Side-chain substitutions in a minibinder for a tyrosine recombinase

The target is a tyrosine-type recombinase/integrase from Enterobacteriaceae, possibly a single domain of it, and the binder is an 82-residue miniprotein. All structures and outcomes here come from computation: they are plausible, but none has been checked by experiment.

Target sequence: EKKEAQAENSGAYTFETIAREWHASNKRWSEDHRSRVLRYLELYIFPHIGSSDIRQLKTSHLLAPIKKVDASGKHDVAQRLQQRVTAIMRYAVQNDYIDSNPASDMAGALSTTKARHSPALPSSRYPE

Starting design: QSYAIVLVRHGKRWETARVEDLSRVEREVRRLARKVAGPAADLEEISRRVREARRRRRRRRRHALRFKGGIEVIIFRKRRRQ

Predicted structure:
């Protein structure tokens, strides 16, 4: 019962609503770039977290759909999505929609490859 | 020194606009409502409720209004950065 109510009752603060606000606030993009940014969010992010209340999203919630895209082999797309979701959450902090930023360093938090110990050799096979 | 972002939703259809002049917010809401809902949008009722909400709660930076037929209007007032 709370699942459909959360989507309808929190429409003003869903991730999708705030992402669309963020997207509308960017007036320097070319029209093609603006359309592509939104389309990628619509395809890969909104189906998973778009209806979620942005004030309750945690880092793991933000990363899950991105990791799914990355696991499908679309590594460049996953990287772009990470950058856009991070920007959306930063926008939310900047506008006081959320107090703490679960993605304040999401690029660093998403980079689990930093769990390396001694880097004595070039780590081309260490992309995780 | 303020601007607005207006979002209008009907079902899966979304329209947004950045509105630089706050006096034009109502006009933009009407335009977007017609785009997402066509003749189903009761534009006069939407205009009336937008005016009423903004008059009664001038300090609010965010207004969310729901209408019959599943139309939702959200108005975000933002300060420009210098």
């Amino acid at each position: 019962e709370k699942k459909e109510a959360q989507a309808e009752n929190s429409g003003a603060y869903t991730f999708e609503t705030i992402a669309r606000e963020w997207h509308a606030s960017n007036k320097r993009w070319s029209e093609d770039h603006r359309s592509r940014v939104l389309r990628y969010l619509e395809l890969y992010i909104f189906p998973h977290i778009g209806s979620s209340d942005i004030r309750q999203l945690k880092t793991s919630h933000l990363l899950a759909p991105i990791k799914k895209v990355d696991a499908s082999g679309k590594h460049d797309v996953a990287q772009r999505l990470q950058q856009r979701v991070t920007a959306i959450m930063r926008y939310a902090v900047q506008n006081d929609y959320i107090d703490s930023n679960p993605a304040s360093d999401m690029a660093g938090a998403l980079s689990t490859t930093k769990a390396r110990h001694s880097p004595a050799l070039p780590s081309s096979r260490y992309p995780e | 020194q303020s601007y607005a972002i207006v979002l209008v939703r009907h079902g899966k259809r979304w329209e947004t606009a950045r509105v630089e002049d706050l006096s034009r917010v109502e006009r933009e809401v009407r335009r977007l409502a017609r785009k997402v809902a066509g003749p189903a949008a009761d534009l006069e009722e939407i205009s009336r409720r937008v005016r009423e909400a903004r008059r009664r709660r001038r300090r609010r930076r965010r207004h969310a209004l729901r209408f019959k037929g599943g139309i939702e209007v959200i108005i975000f007032r933002k300060r420009r950065r210098q």

The starting design lays its strands against a target helix and the neighbouring loops. Binder Ile5, Leu7, Trp14 and Phe76 cover the helical stretch from target Glu16 to Ser25. At one end, binder Arg18 and Glu20 meet target Lys27. At the other, binder Arg62 and Ile74 touch target Ala12, while binder Lys78 links target Glu21, Asn95 and Tyr97. Each mutant is made from the running best and compared with it.

1. Problem: What does V6I do in the binder's first strand? Solution: Predicted affinity is essentially unchanged. Neither valine nor the slightly larger isoleucine keeps a steady contact with the target, so the starting design remains the running best.

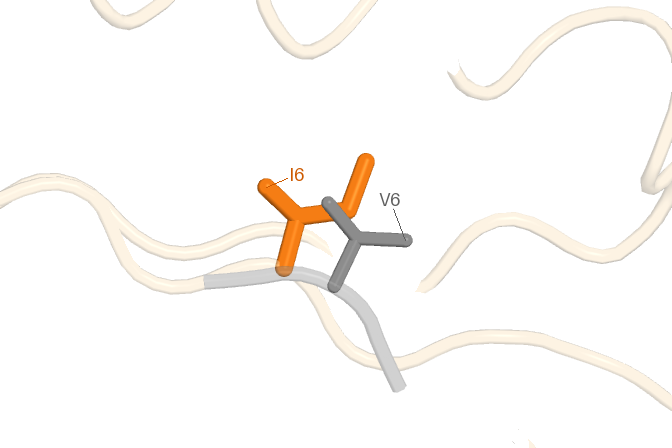
V6I, with no target residue near enough to draw; close-ups show the old side chain in gray, the new one in orange and target residues in blue. Only one of the repeated predictions is pictured each time, with dashes for its possible hydrogen bonds; the text follows the consensus of the predictions, so the two can differ.

2. Problem: How does R62L, in the third strand, affect the design? Solution: The mutant is predicted to bind far better and becomes the running best. Arginine makes a salt bridge with target Glu21, hydrogen-bonds to Tyr97 and the Ala12 backbone, and touches Tyr13. Leucine keeps only nonpolar contact with Ala12. Meanwhile binder Phe76 gains target Ile18 and Tyr97, although binder Leu7 loses Thr17. A smaller hydrophobic residue probably lets Phe76 settle in and avoids the cost of stripping water from a charge.

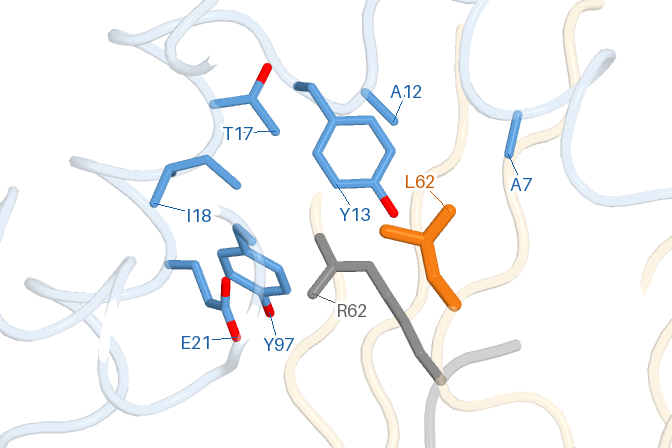
R62L beside target Ala12, Tyr13, Glu21 and Tyr97.

3. Problem: What follows from R18F in the second strand? Solution: This substitution is expected to enhance affinity and is carried forward. Arginine hydrogen-bonds to the backbone of target Ser25 but puts a positive charge beside target Lys27. Phenylalanine lies against that lysine without repelling it, and binder Glu20 regains its salt bridge to Lys27. These gains seem to outweigh the lost hydrogen bond and the contacts shed from binder Ile5 to Ala24 and Lys78 to Tyr91.

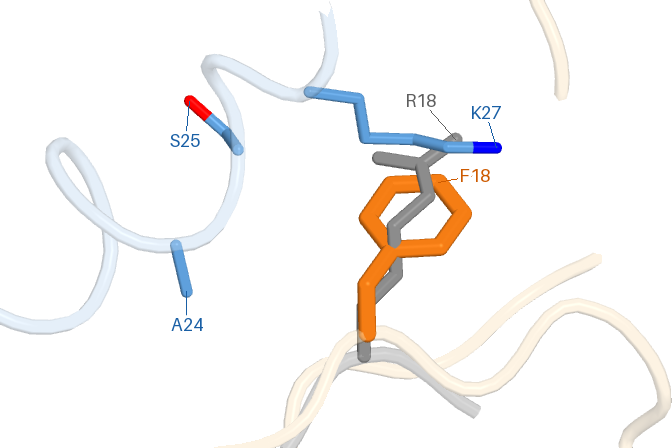
R18F with target Ala24, Ser25 and Lys27.

4. Problem: How does V6I fare in this new background? Solution: The prediction is again about level. Position 6 still has no lasting target contact. Binder Phe18 picks up target Ser25 and binder Trp14 loses Thr17, and the running best keeps valine.

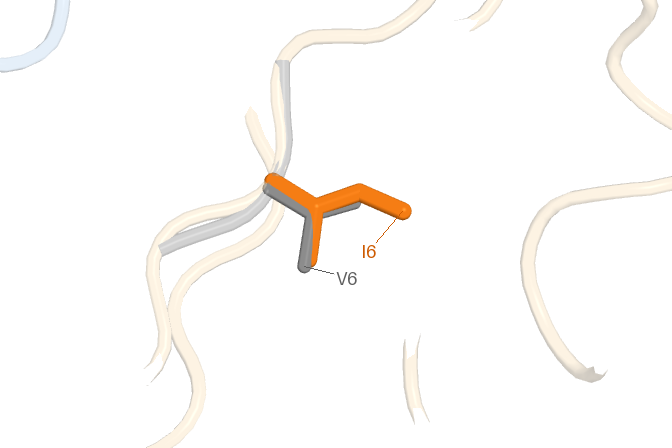
V6I, with no target residue close enough to appear.

5. Problem: What is the effect of L7W in the first strand? Solution: The mutant is a far poorer predicted binder. Leucine rests against target Arg20, whereas with tryptophan the model cannot place the binder reliably. The large rings may not fit between strand and helix.

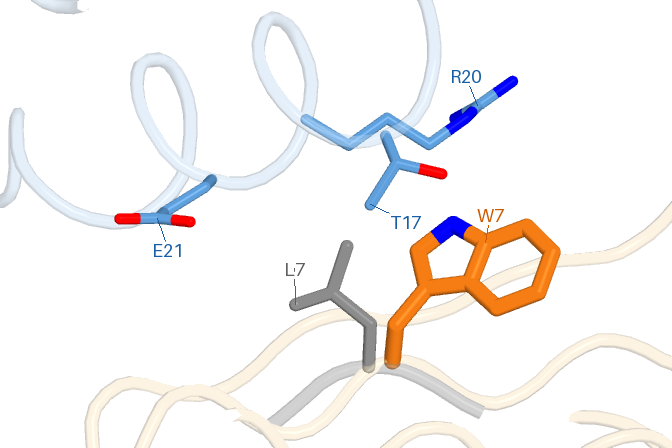
L7W near target Thr17, Arg20 and Glu21.

6. Problem: And L7M, at the same position? Solution: It comes out far behind in the prediction. Methionine retains target Arg20 and adds Thr17 and Glu21, so touching more residues is not enough. Its long, flexible chain may fit less well than a compact, branched one.

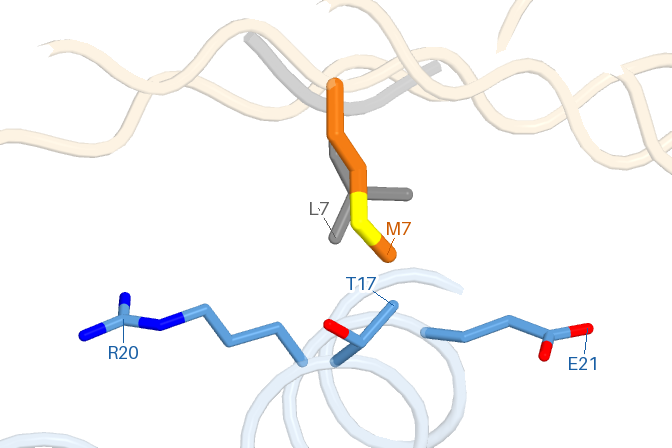
L7M with target Thr17, Arg20 and Glu21.

7. Problem: What happens with L7Q? Solution: The substitution is expected to reduce affinity sharply. No dependable binding arrangement emerges to replace leucine's contact with target Arg20. Glutamine is flexible and polar, and its amide may be costly to bury here. Leu7 stays.

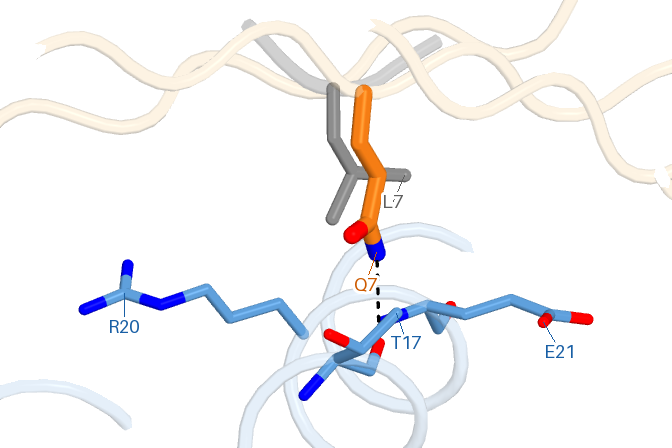
L7Q alongside target Thr17, Arg20 and Glu21.

8. Problem: How does R60Y, in a binder loop, compare? Solution: It is predicted to bind much worse and is set aside. Arginine only grazes target Asn9, yet the tyrosine mutant has no trustworthy placement. So slight a contact does not explain the loss.

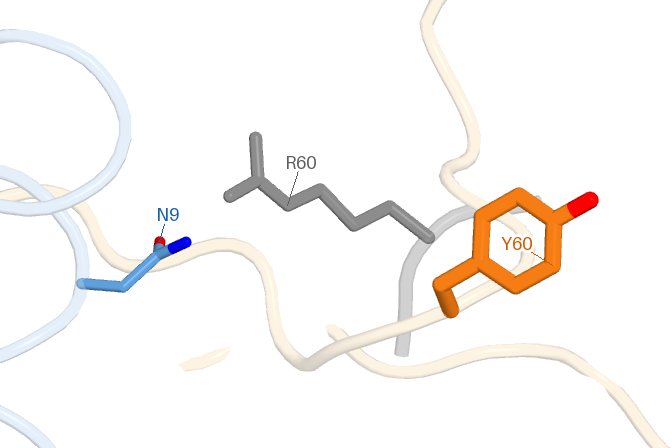
R60Y laid onto the earlier design's pose, with target Asn9.

9. Problem: What comes of the charge reversal E20R, in another loop? Solution: It is expected to hurt greatly. Glutamate forms a salt bridge with target Lys27, while arginine finds no steady partner and the binder sits differently. Losing the attraction probably matters, and like charges may add repulsion. Glu20 is retained.

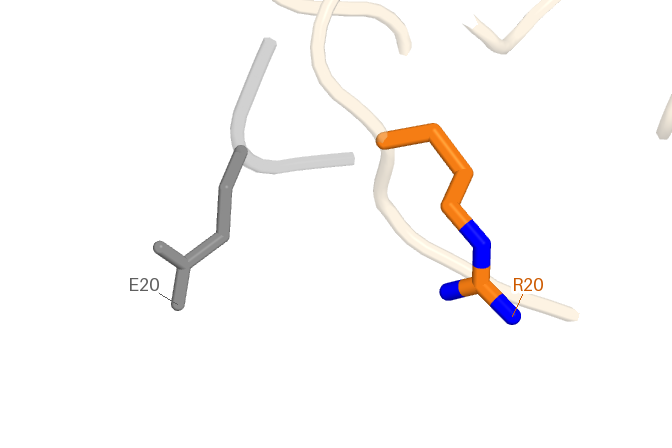
E20R, with the old binder laid onto the new pose and no target residue near enough to draw.

10. Problem: What does adding a hydroxyl through F18Y do? Solution: The prediction hardly moves. Tyrosine keeps the contact with target Lys27 and also touches Ser25. Either aromatic ring appears to serve, and the running best keeps phenylalanine.

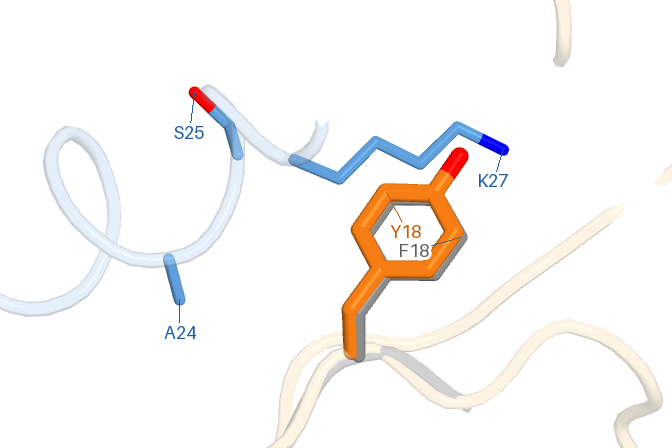
F18Y with target Ala24, Ser25 and Lys27.

11. Problem: How about F18Q? Solution: This mutant is a poorer predicted binder and is dropped. Glutamine still touches target Lys27, so the contact partner alone does not explain the difference. A flat ring probably offers the lysine's hydrocarbon chain a better surface and may also attract its charged tip.

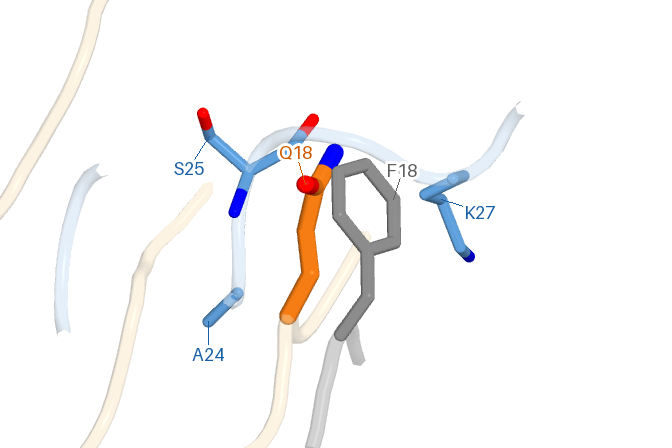
F18Q beside target Ala24, Ser25 and Lys27.

12. Problem: What does F76Y do in the fourth strand? Solution: It is expected to reduce affinity greatly. Phenylalanine nestles among target Thr17, Ile18, Glu21 and Tyr97. Tyrosine gains a hydrogen bond to the Ala12 backbone but loses Tyr97. In this enclosed spot, the hydroxyl may pull the ring out of its preferred position. Phe76 stays.

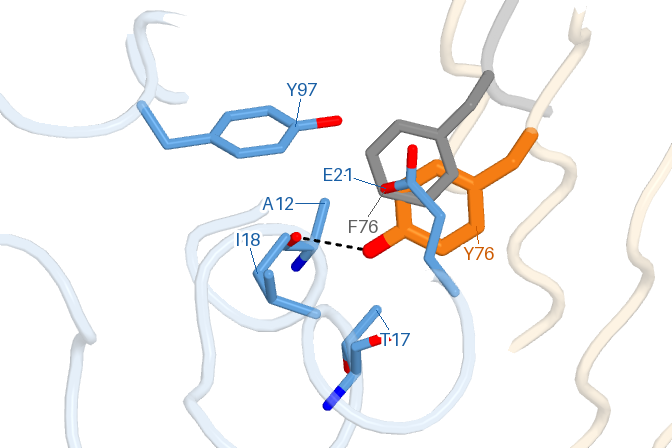
F76Y among target Ala12, Thr17, Ile18, Glu21 and Tyr97.

13. Problem: How does shortening a third-strand side chain with L62V play out? Solution: Predicted binding is about the same. In the running best, leucine touches target Ala12 and Tyr13. Valine just brushes them, and binder Phe18 gains Ser25. Being modest in size and nonpolar seems to matter more here than close contact. Leucine is kept.

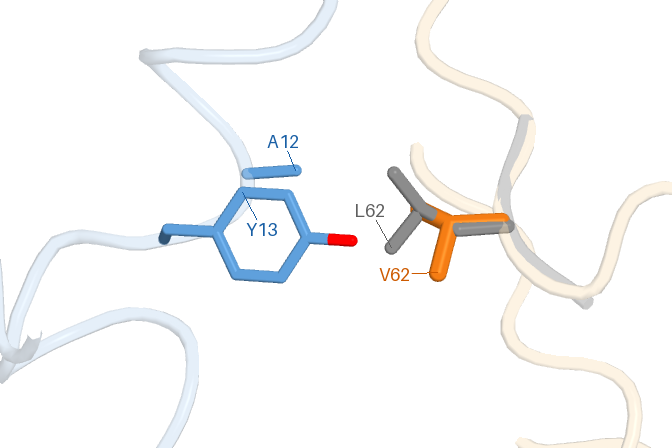
L62V next to target Ala12 and Tyr13.

14. Problem: Back in the first strand, what does L7V do? Solution: The mutant comes out ahead in the prediction and becomes the running best. Valine gives up leucine's contact with target Arg20 and only skims Thr17 and Glu21. Binder Thr16 now meets Arg20, and binder Arg61 forms a salt bridge with target Asp96. Valine suits a strand, and its short, branched shape may let the surrounding surfaces fit together better.

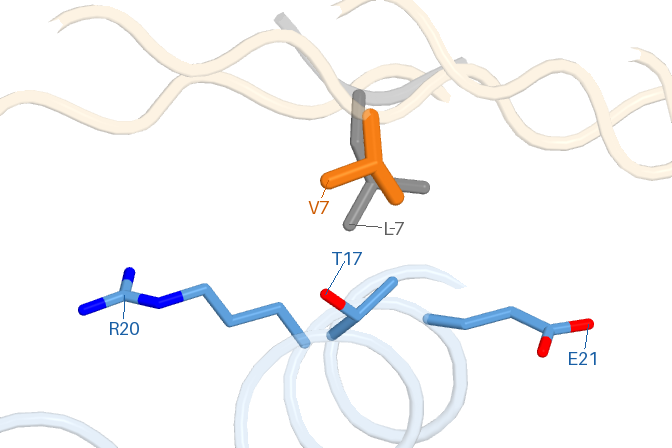
L7V with target Thr17, Arg20 and Glu21.

15. Problem: What about the further shortening V7A? Solution: It is predicted to bind far worse. Alanine loses valine's light touch on target Thr17 and Glu21. Binder Thr16 loses Arg20, Phe76 loses Ile18, and Ile74 shifts from Ala12 to Thr17, though binder Arg61 gains a hydrogen bond to the Asn95 backbone. Alanine may be too small to support its neighbours, so Val7 stays.

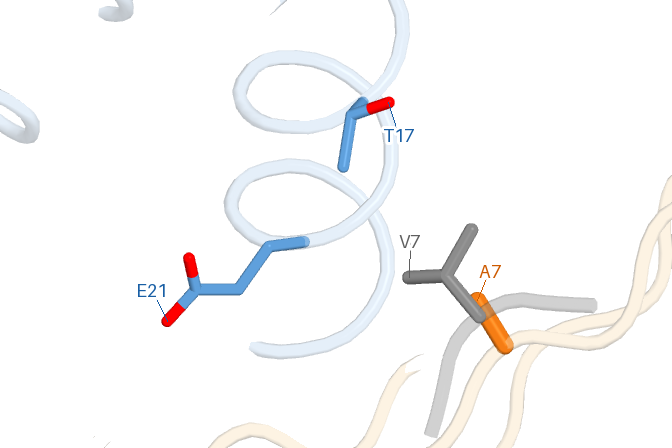
V7A near target Thr17 and Glu21.

16. Problem: How does the loop substitution E20L fare? Solution: It falls far behind in the prediction. The salt bridge to target Lys27 disappears, and leucine makes no lasting contact in its place. Since neutral and positive replacements both do badly, the negative charge itself appears valuable.

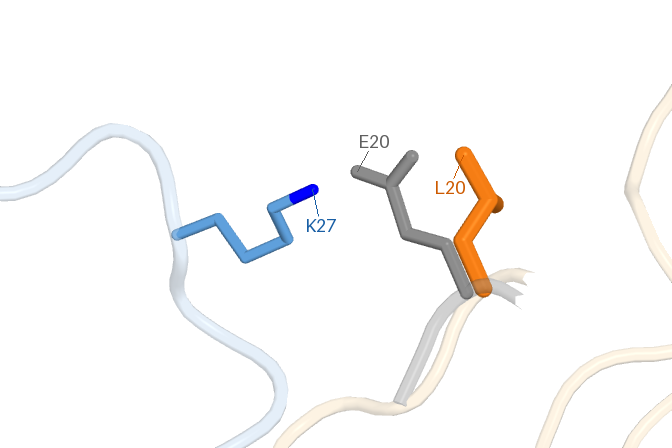
E20L with target Lys27.

17. Problem: What is the effect of V29A, in the binder's first helix? Solution: It is expected to hurt severely and is not kept. Valine has no steady target contact, yet the alanine mutant cannot be placed with confidence. Interface contacts give no explanation, but valine may help hold the binder's own fold together.

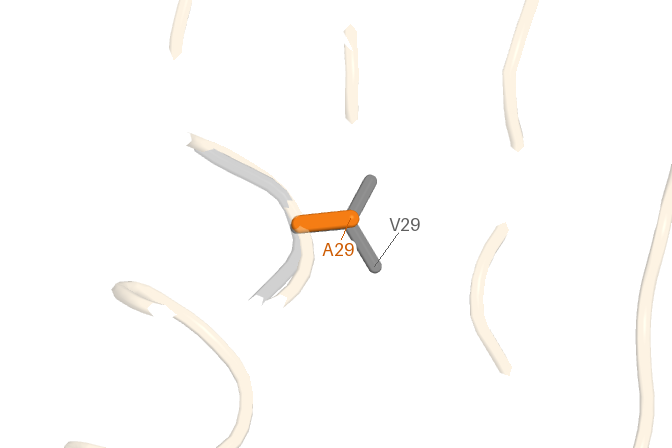
V29A laid onto the earlier design's pose, with no target residue close enough to draw.

18. Problem: What results from the loop charge reversal R60E? Solution: Predicted affinity shows no clear change. In the running best, arginine touches target Glu4 and forms a salt bridge with it, while glutamate has no steady contact. That bridge apparently contributes little, perhaps because it is exposed to water. Arg60 is retained.

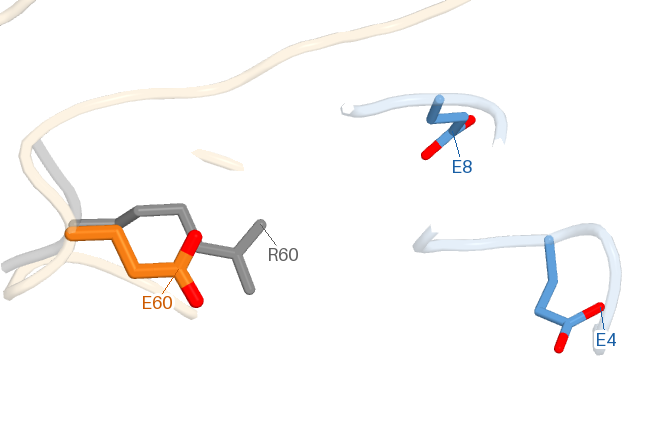
R60E near target Glu4 and Glu8.

The best design overall carries R62L, R18F and L7V. It is predicted to bind far better than the starting design, and its interface is modelled with confidence.

Final design: QSYAIVVVRHGKRWETAFVEDLSRVEREVRRLARKVAGPAADLEEISRRVREARRRRRRRRLHALRFKGGIEVIIFRKRRRQ

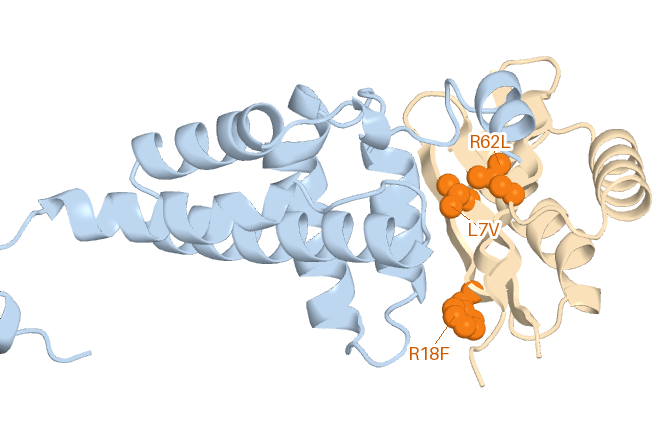
The whole final complex, with the target pale blue, the binder pale orange and side chains that differ from the start as orange spheres.

The predictions favor a closely fitted nonpolar centre: phenylalanine at binder position 76 against target Thr17, Ile18, Glu21 and Tyr97, leucine or valine at 62 by Ala12 and Tyr13, and valine at 7 facing the helix. Around target Lys27, they favor an aromatic ring at binder position 18 and glutamate at 20. Binder Ile5, Trp14, Thr16, Ile74 and Lys78 also carry the interface, with loop residues Arg57 and Arg61 reaching target Glu4 and Asp96, but none of these is varied here.

The predictions disfavor arginine at 62, arginine or glutamine at 18, loss of the negative charge at 20, and a hydroxyl on the ring at 76. Position 7 does poorly with bulky, long, polar or very small side chains. Tyrosine at 60 and alanine at 29 are also disfavored, even though the residues they replace have little or no contact with the target.